Target, GrxC Glutaredoxin and related proteins, from an uncultured Caudovirales phage: MTYTIYGRSGCQPCQQAKALLESKGEEFKYMDVLDLPKEELGDFLSKGFKTVPQIFWEETHIGGLDALKQRINKEI
Starting nanobody, with residues numbered sequentially along the chain: QVQLQESGGGLVQAGGSLRLSCAASGTISRDALTGWYRQAPGKEREFVATITSSGSTFYADSVKGRFTISRDNAKNTVYLQMNSLKPEDTAVYYCAVLDFSRSEPAYWGQGTQVTVSS

A model of the two together, with the target as the first chain:
Amino acid sequence: MTYTIYGRSGCQPCQQAKALLESKGEEFKYMDVLDLPKEELGDFLSKGFKTVPQIFWEETHIGGLDALKQRINKEI
Amino acid sequence: QVQLQESGGGLVQAGGSLRLSCAASGTISRDALTGWYRQAPGKEREFVATITSSGSTFYADSVKGRFTISRDNAKNTVYLQMNSLKPEDTAVYYCAVLDFSRSEPAYWGQGTQVTVSS
């Protein structure tokens, strides 16, 4: 089971989300939105996402950094 | 700071074509996505098309094959060629720049009305 972070270079909340998952020993994939395959960026934008990070647990959208912090805090 | 000015909207019959323009002033990051969104009355603003600084293009499924986004770097302008227009395409069309390196990544134009009559 793994997290996915959609992010971008130079995005401080994206780096904080990455660091949070690393500090908890969680497995994750990091996807730079400008490096996504053609169909995947279109799908990302079509879902209404206009900011990063956007974080998923498997296929379920969790939200951004604040949502991740809330999820991690509840699980401890 | 980026300012965006849309033009080219109007009234057109179904099956017709329109070309929207978005002129940008100011500096746009080469990592930014410049593109188009639209909002019909009573609906949320939805993605239409975007183009990267490298020229890669991305489209919503509802417009693929009918709309083409392009860029003229010399004029700092992005275009949306809209063909085979349907009444469902009626909306205010907004130019947007998404720069994910900023805390407020989206810059928006004022919008241009596109109305497609049957």

Every structure and every effect described here is a model's prediction; none has been tested at the bench.

## Trial 1: F58→W

The first candidate carries the mutation F58→W in CDR2, and it ranks higher than the starting design. In the start, F58 rests against K38 and L41 of the target, and W58 covers the same two residues. Elsewhere the binder gives up three contacts: L33 with the target's L41, T50 with L45, and P105 with T51. The gain is therefore not a matter of more contacts. Tryptophan's larger aromatic surface may simply suit this patch better. F58→W is carried forward, and this candidate becomes the reference.

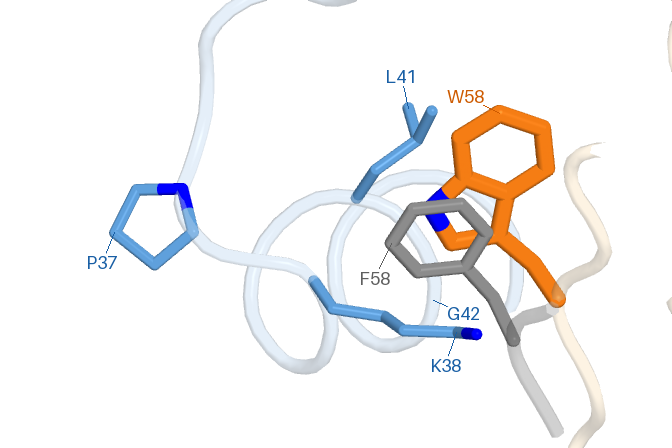
The F58→W mutation, with the old side chain in gray, the new one in orange and the target's P37, K38, L41 and G42 in blue. The close-ups each come from a single predicted structure, whose polar contacts are dashed; the text goes by what most predictions agree on, which may be fewer bonds.

## Trial 2: T57→D + L98→Y

This candidate joins a CDR2 mutation, T57→D, to a CDR3 mutation, L98→Y. It is far less likely to bind, by the model. In the reference, T57 only grazes the target's K38, while L98 lies against the target's K50. With both mutations in place, the model cannot settle on a trustworthy arrangement of the two proteins, so the new side chains have no contacts worth reading. An acidic residue near K38 might look attractive on charge alone, but the pair gives no support for it, and neither mutation can be blamed separately. The reference stays.

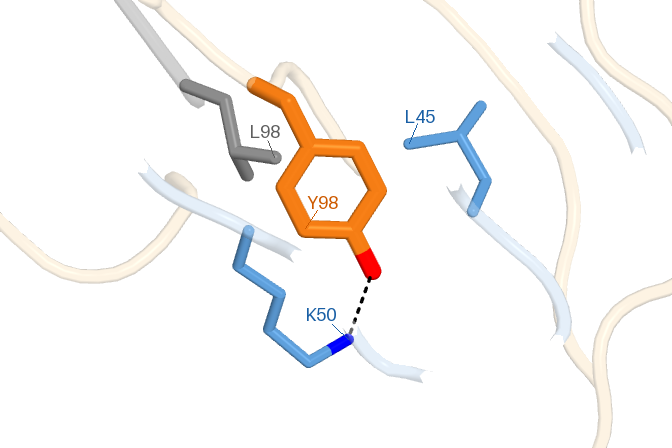
L98→Y beside the target's L45 and K50.

## Trial 3: S103→G

Here S103 in CDR3 loses its side chain through S103→G, and the change is predicted to be neutral. S103 sits against the target's P13; G103 keeps only faint contact with C11 and V52. Since the ranking hardly moves, the serine side chain probably contributes little. The reference is unchanged.

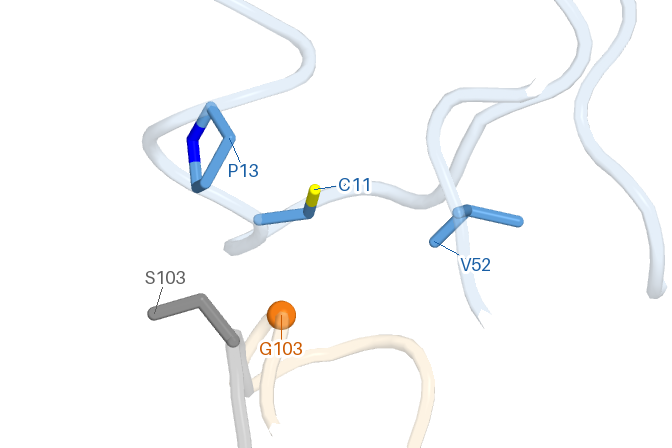
S103→G near the target's C11, P13 and V52.

## Trial 4: S101→T

S101→T adds one methyl group in CDR3, and the candidate ranks lower than the reference. S101 lightly meets four target residues, R8, S9, G10 and C11, whereas T101 lightly meets only S9 and G10. P105 regains contact with the target's T51, but that does not rescue the ranking. The extra bulk may be unwelcome where the binder's loop meets this stretch of the target. The mutation is dropped.

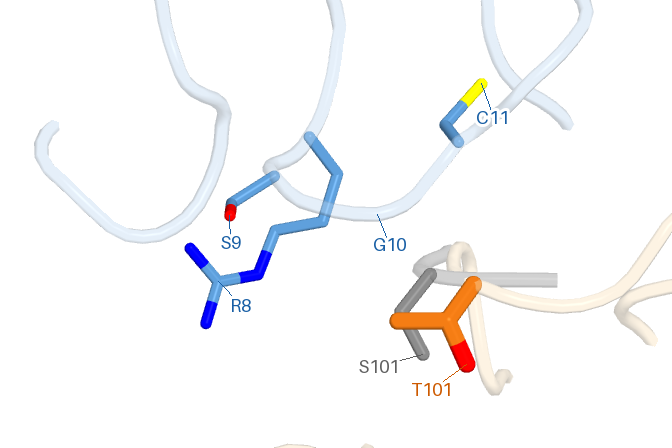
S101→T facing the target's R8, S9, G10 and C11.

## Trial 5: L98→A

L98→A trims the CDR3 leucine to a small stub, this time with nothing else altered. The modelled interface deteriorates sharply. L98 rests on the target's K50 in the reference; with A98 the model offers no dependable pose, so no replacement contact can be described. A likely reason is the loss of nonpolar surface that leucine lays along the lysine's carbon chain. L98 is kept.

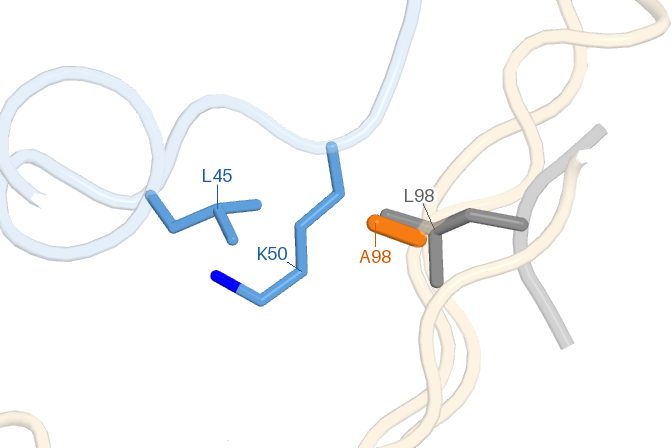
L98→A beside the target's L45 and K50.

## Trial 6: W58→Y

Position 58 changes again, from the tryptophan now in the reference to tyrosine: W58→Y. The candidate is predicted to bind more weakly. Y58 still lies against the target's K38 and L41, and two older contacts even return, L33 with L41 and T50 with L45. More contacts, then, do not mean a better rank here. Tyrosine's smaller aromatic surface is a plausible cause, in line with the first trial. W58 remains.

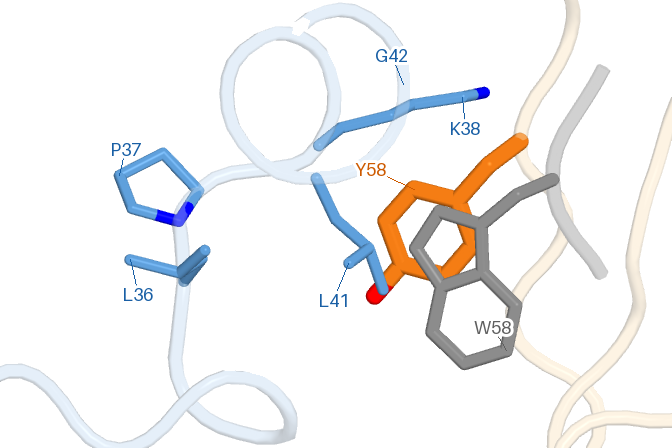
W58→Y over the target's L36, P37, K38, L41 and G42.

## Trial 7: S103→L

Where glycine was tried before, S103→L now places a bulky nonpolar side chain. This is predicted to be strongly deleterious. S103 touches the target's P13 in the reference, and a larger greasy residue might seem a natural partner for a proline. Instead, the model loses confidence in the whole arrangement. Size is the likeliest problem, since removing the side chain altogether was tolerated. The reference holds.

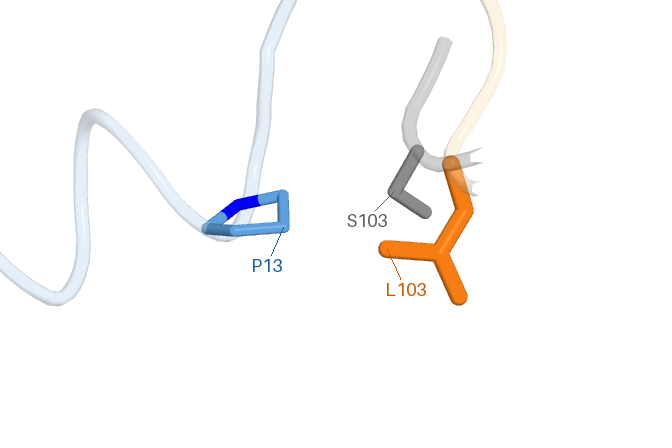
S103→L next to the target's P13.

## Trial 8: L98→I + F100→Y

Two CDR3 mutations come together, L98→I and F100→Y, and the candidate ranks lower. On paper little is lost. I98 still rests on the target's K50, and Y100 keeps every F100 contact, with R8, V33, K50, T51 and V52. Y100 also gains F44 and a side-chain hydrogen bond to the backbone of the target's F49. The contacts do not explain the drop, and the pair does not show which mutation is responsible. Neither is adopted.

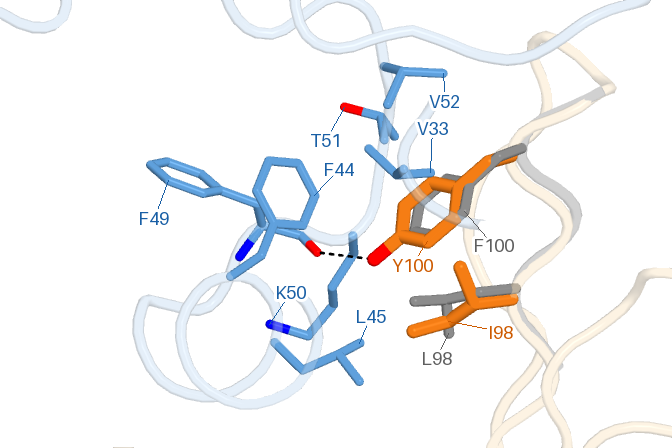
L98→I and F100→Y among the target's V33, F44, L45, F49, K50, T51 and V52.

## Trial 9: L98→E

L98→E puts a negative charge where leucine meets the target's positively charged K50. The candidate is predicted to bind far more weakly. A salt bridge might have been hoped for, but the model finds no reliable pose in which to look for one. Judging by this result, opposite charge does not make up for leucine's nonpolar surface. L98 stays.

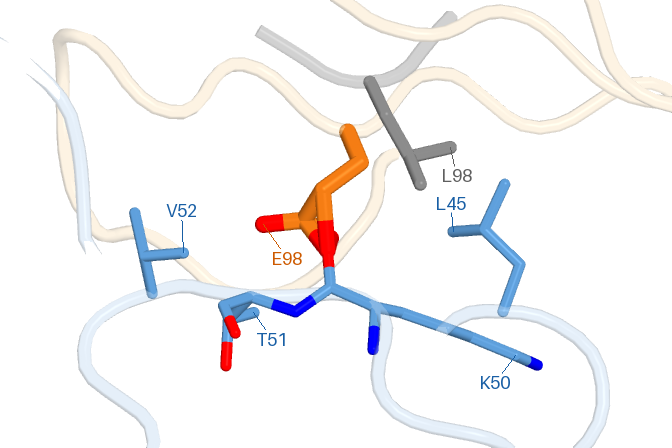
L98→E near the target's L45, K50, T51 and V52.

## Trial 10: A106→P

At the far end of CDR3, A106→P swaps one small nonpolar residue for a somewhat larger one, and the modelled interface improves. A106 has no lasting contact with the target; P106 rests against K50, the same lysine that L98 covers. The added nonpolar surface probably helps. A106→P is carried forward beside W58, and this candidate is the new reference.

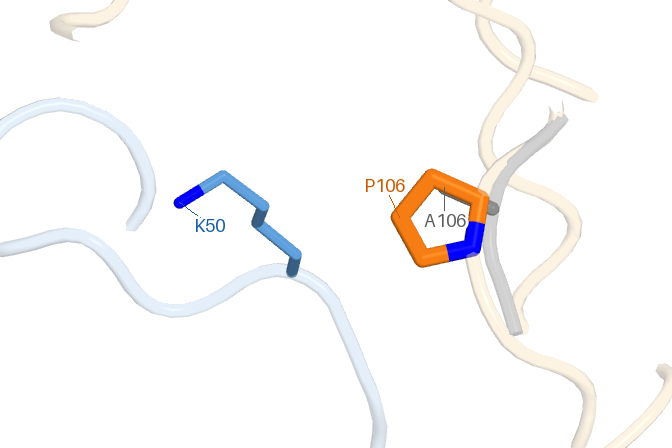
A106→P beside the target's K50.

## Trial 11: S103→G

S103→G returns, now tested on the reference that contains P106. Once more it makes next to no difference to the ranking. S103 lies against the target's P13, and G103 has no stable contact at all. That contact again seems to be worth little by itself. The reference keeps its serine.

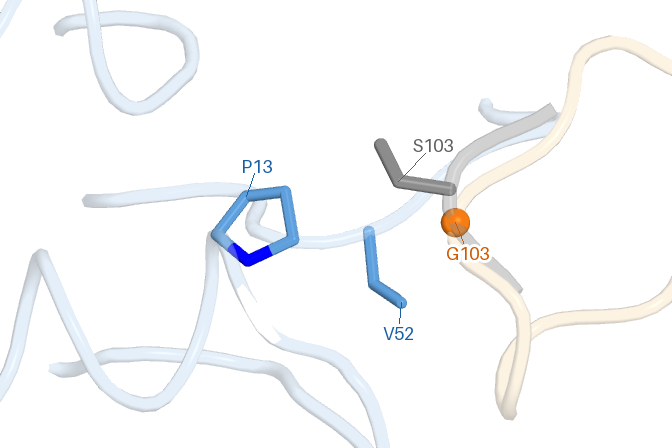
S103→G near the target's P13 and V52.

## Trial 12: D31→M + F100→I

This candidate changes CDR1 and CDR3 at once, with D31→M and F100→I, and it ranks far lower. In the reference, D31 forms a salt bridge with the target's R8 and also touches L34, while F100 spans R8, V33, K50, T51 and V52. The model has no confident pose for the double mutant. Methionine cannot form the salt bridge and isoleucine has no aromatic ring, but the two losses cannot be weighed separately. Both original residues stay.

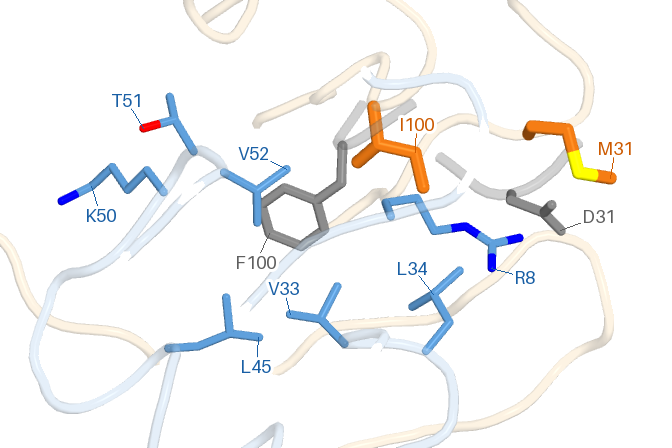
D31→M and F100→I laid onto the earlier design's pose, with the target's R8, V33, L34, L45, K50, T51 and V52.

## Trial 13: S53→R + S103→G

S103→G is now joined by S53→R in CDR2, and the pair is predicted to be beneficial. R53 makes no steady contact with the target, just like S53 before it, and G103 merely brushes C11, P13 and V52. The changes show up elsewhere. The side chain of S101 gains a hydrogen bond to the backbone of the target's S9, and the binder's D61 no longer sits close to the like-charged D43. S103→G was neutral alone, so S53→R may matter, but it was never tested alone and its contacts do not account for the gain. Both mutations are carried forward into a new reference.

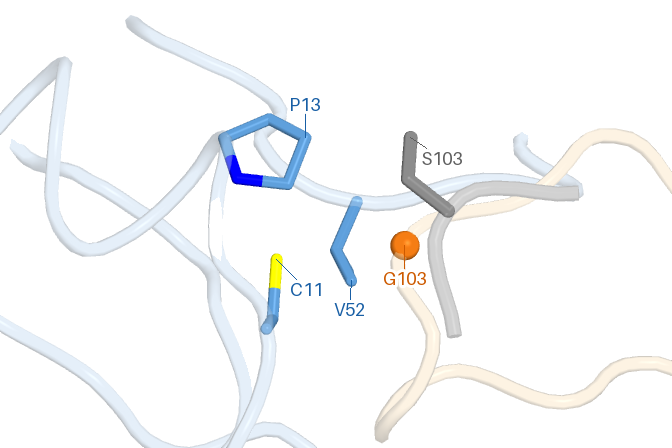
S103→G near the target's C11, P13 and V52.

## Trial 14: T50→S

T50→S removes a single methyl group in CDR2, and the candidate is less likely to bind, by the model. Both T50 and S50 only skim the target's L45. L33 and W58 each gain contact with that same leucine, yet the hydrogen bond from S101 to the target's S9 disappears. Its loss may contribute to the lower rank, though the link to position 50 is unclear. T50 is retained.

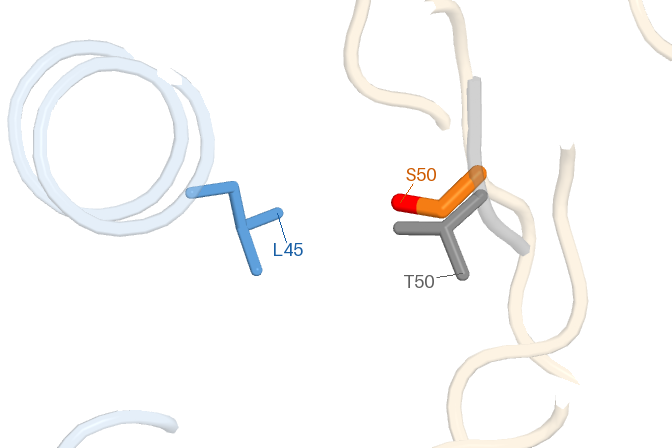
T50→S near the target's L45.

## Trial 15: T50→V + L98→V

Valine enters at two positions, T50→V and L98→V, and the candidate ranks lower than the reference. V50 touches the target's L45 as lightly as T50 did, while V98 has only a weak hold on K50 compared with L98. L33 gains L45 and F100 gains F44, but the S101 hydrogen bond to S9 is lost. Valine's shorter side chain may explain the weaker contact at K50; how the penalty divides between the two mutations is unknown. Neither is kept.

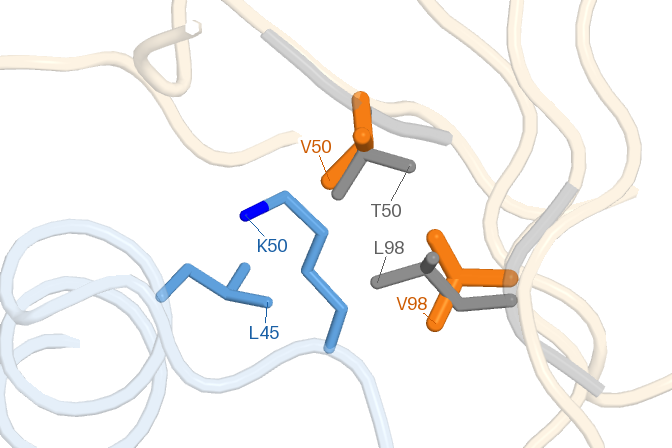
T50→V and L98→V beside the target's L45 and K50.

## Trial 16: F100→E

F100→E replaces the central CDR3 aromatic with an acid, and the modelled interface deteriorates severely. F100 reaches R8, V33, K50, T51 and V52 of the target, and with E100 no believable pose remains. Two of those neighbours are positively charged, but the others include the nonpolar V33 and V52, which a charged side chain suits poorly. F100 stays.

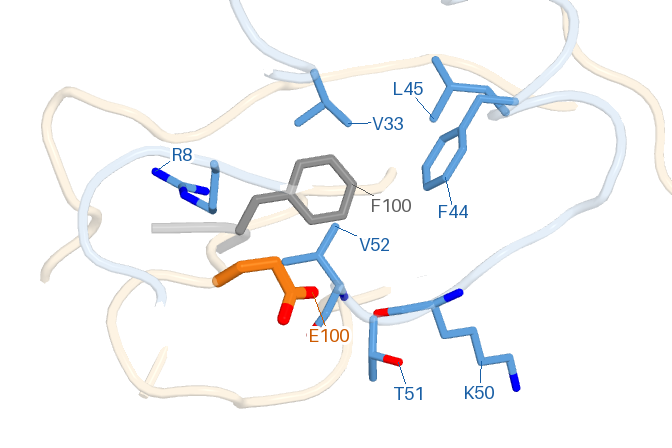
F100→E among the target's R8, V33, F44, L45, K50, T51 and V52.

## Trial 17: L98→S

L98→S puts a small polar residue in the leucine's place, and it is predicted to be deleterious. S98 has only a slight contact with the target's K50. The S101 hydrogen bond to S9 goes missing as well, and D61 again lies near the like-charged D43. Serine offers little nonpolar surface, which probably weakens the contact with K50. The reference is unchanged.

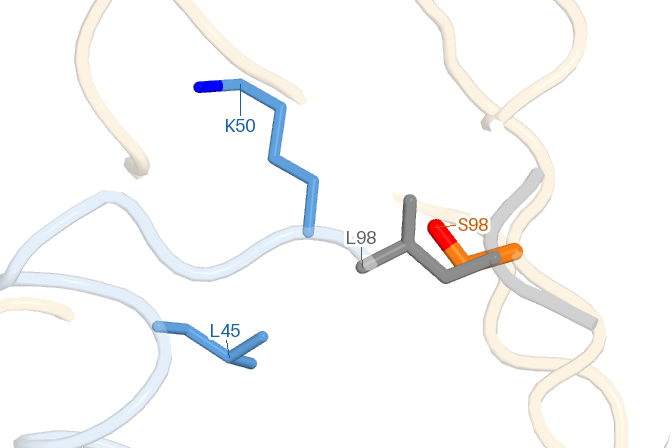
L98→S beside the target's L45 and K50.

## The final design

The best design is the one from trial 13. It carries F58→W, A106→P, S53→R and S103→G, and it ranks far higher than the start, with a confidently predicted interface.

Final nanobody: QVQLQESGGGLVQAGGSLRLSCAASGTISRDALTGWYRQAPGKEREFVATITRSGSTWYADSVKGRFTISRDNAKNTVYLQMNSLKPEDTAVYYCAVLDFSRGEPPYWGQGTQVTVSS

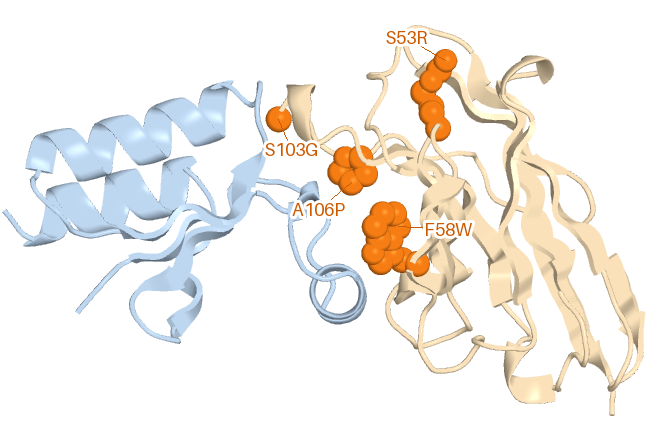
The whole final complex, with the target in pale blue, the binder in pale orange and the side chains that differ from the start as orange spheres.

## What this target wants from a binder

The predictions favor a nonpolar and aromatic surface around the target's K50, framed by a few polar contacts. L98 should stay leucine: alanine, serine and glutamate each rank lower alone, and tyrosine, isoleucine and valine do so in pairs. P106 adds nonpolar contact with K50 and T51, and the framework residues Y37 and W108 also rest on K50.

F100 is best kept as a large aromatic residue reaching R8, V33, K50, T51 and V52. Glutamate fails badly there; tyrosine and isoleucine were tried only in losing pairs, so their own effects stay open. At position 58, tryptophan outranks both phenylalanine and tyrosine against K38 and L41.

Among the polar positions, D31 pairs with the target's R8, and keeping its negative charge is sensible, though its only replacement came with a second mutation. S101 should stay small, since threonine ranks lower; in the final model it hydrogen-bonds with S9 and C11. T50 is better left as threonine than cut to serine.

Position 103 accepts serine or glycine but not leucine. Arginine at 53 is favored only in company with G103, for reasons the contacts leave open. Above all, avoid bulk at 103, and avoid acidic side chains at 98 and 100, even with the target's lysine and arginine close by.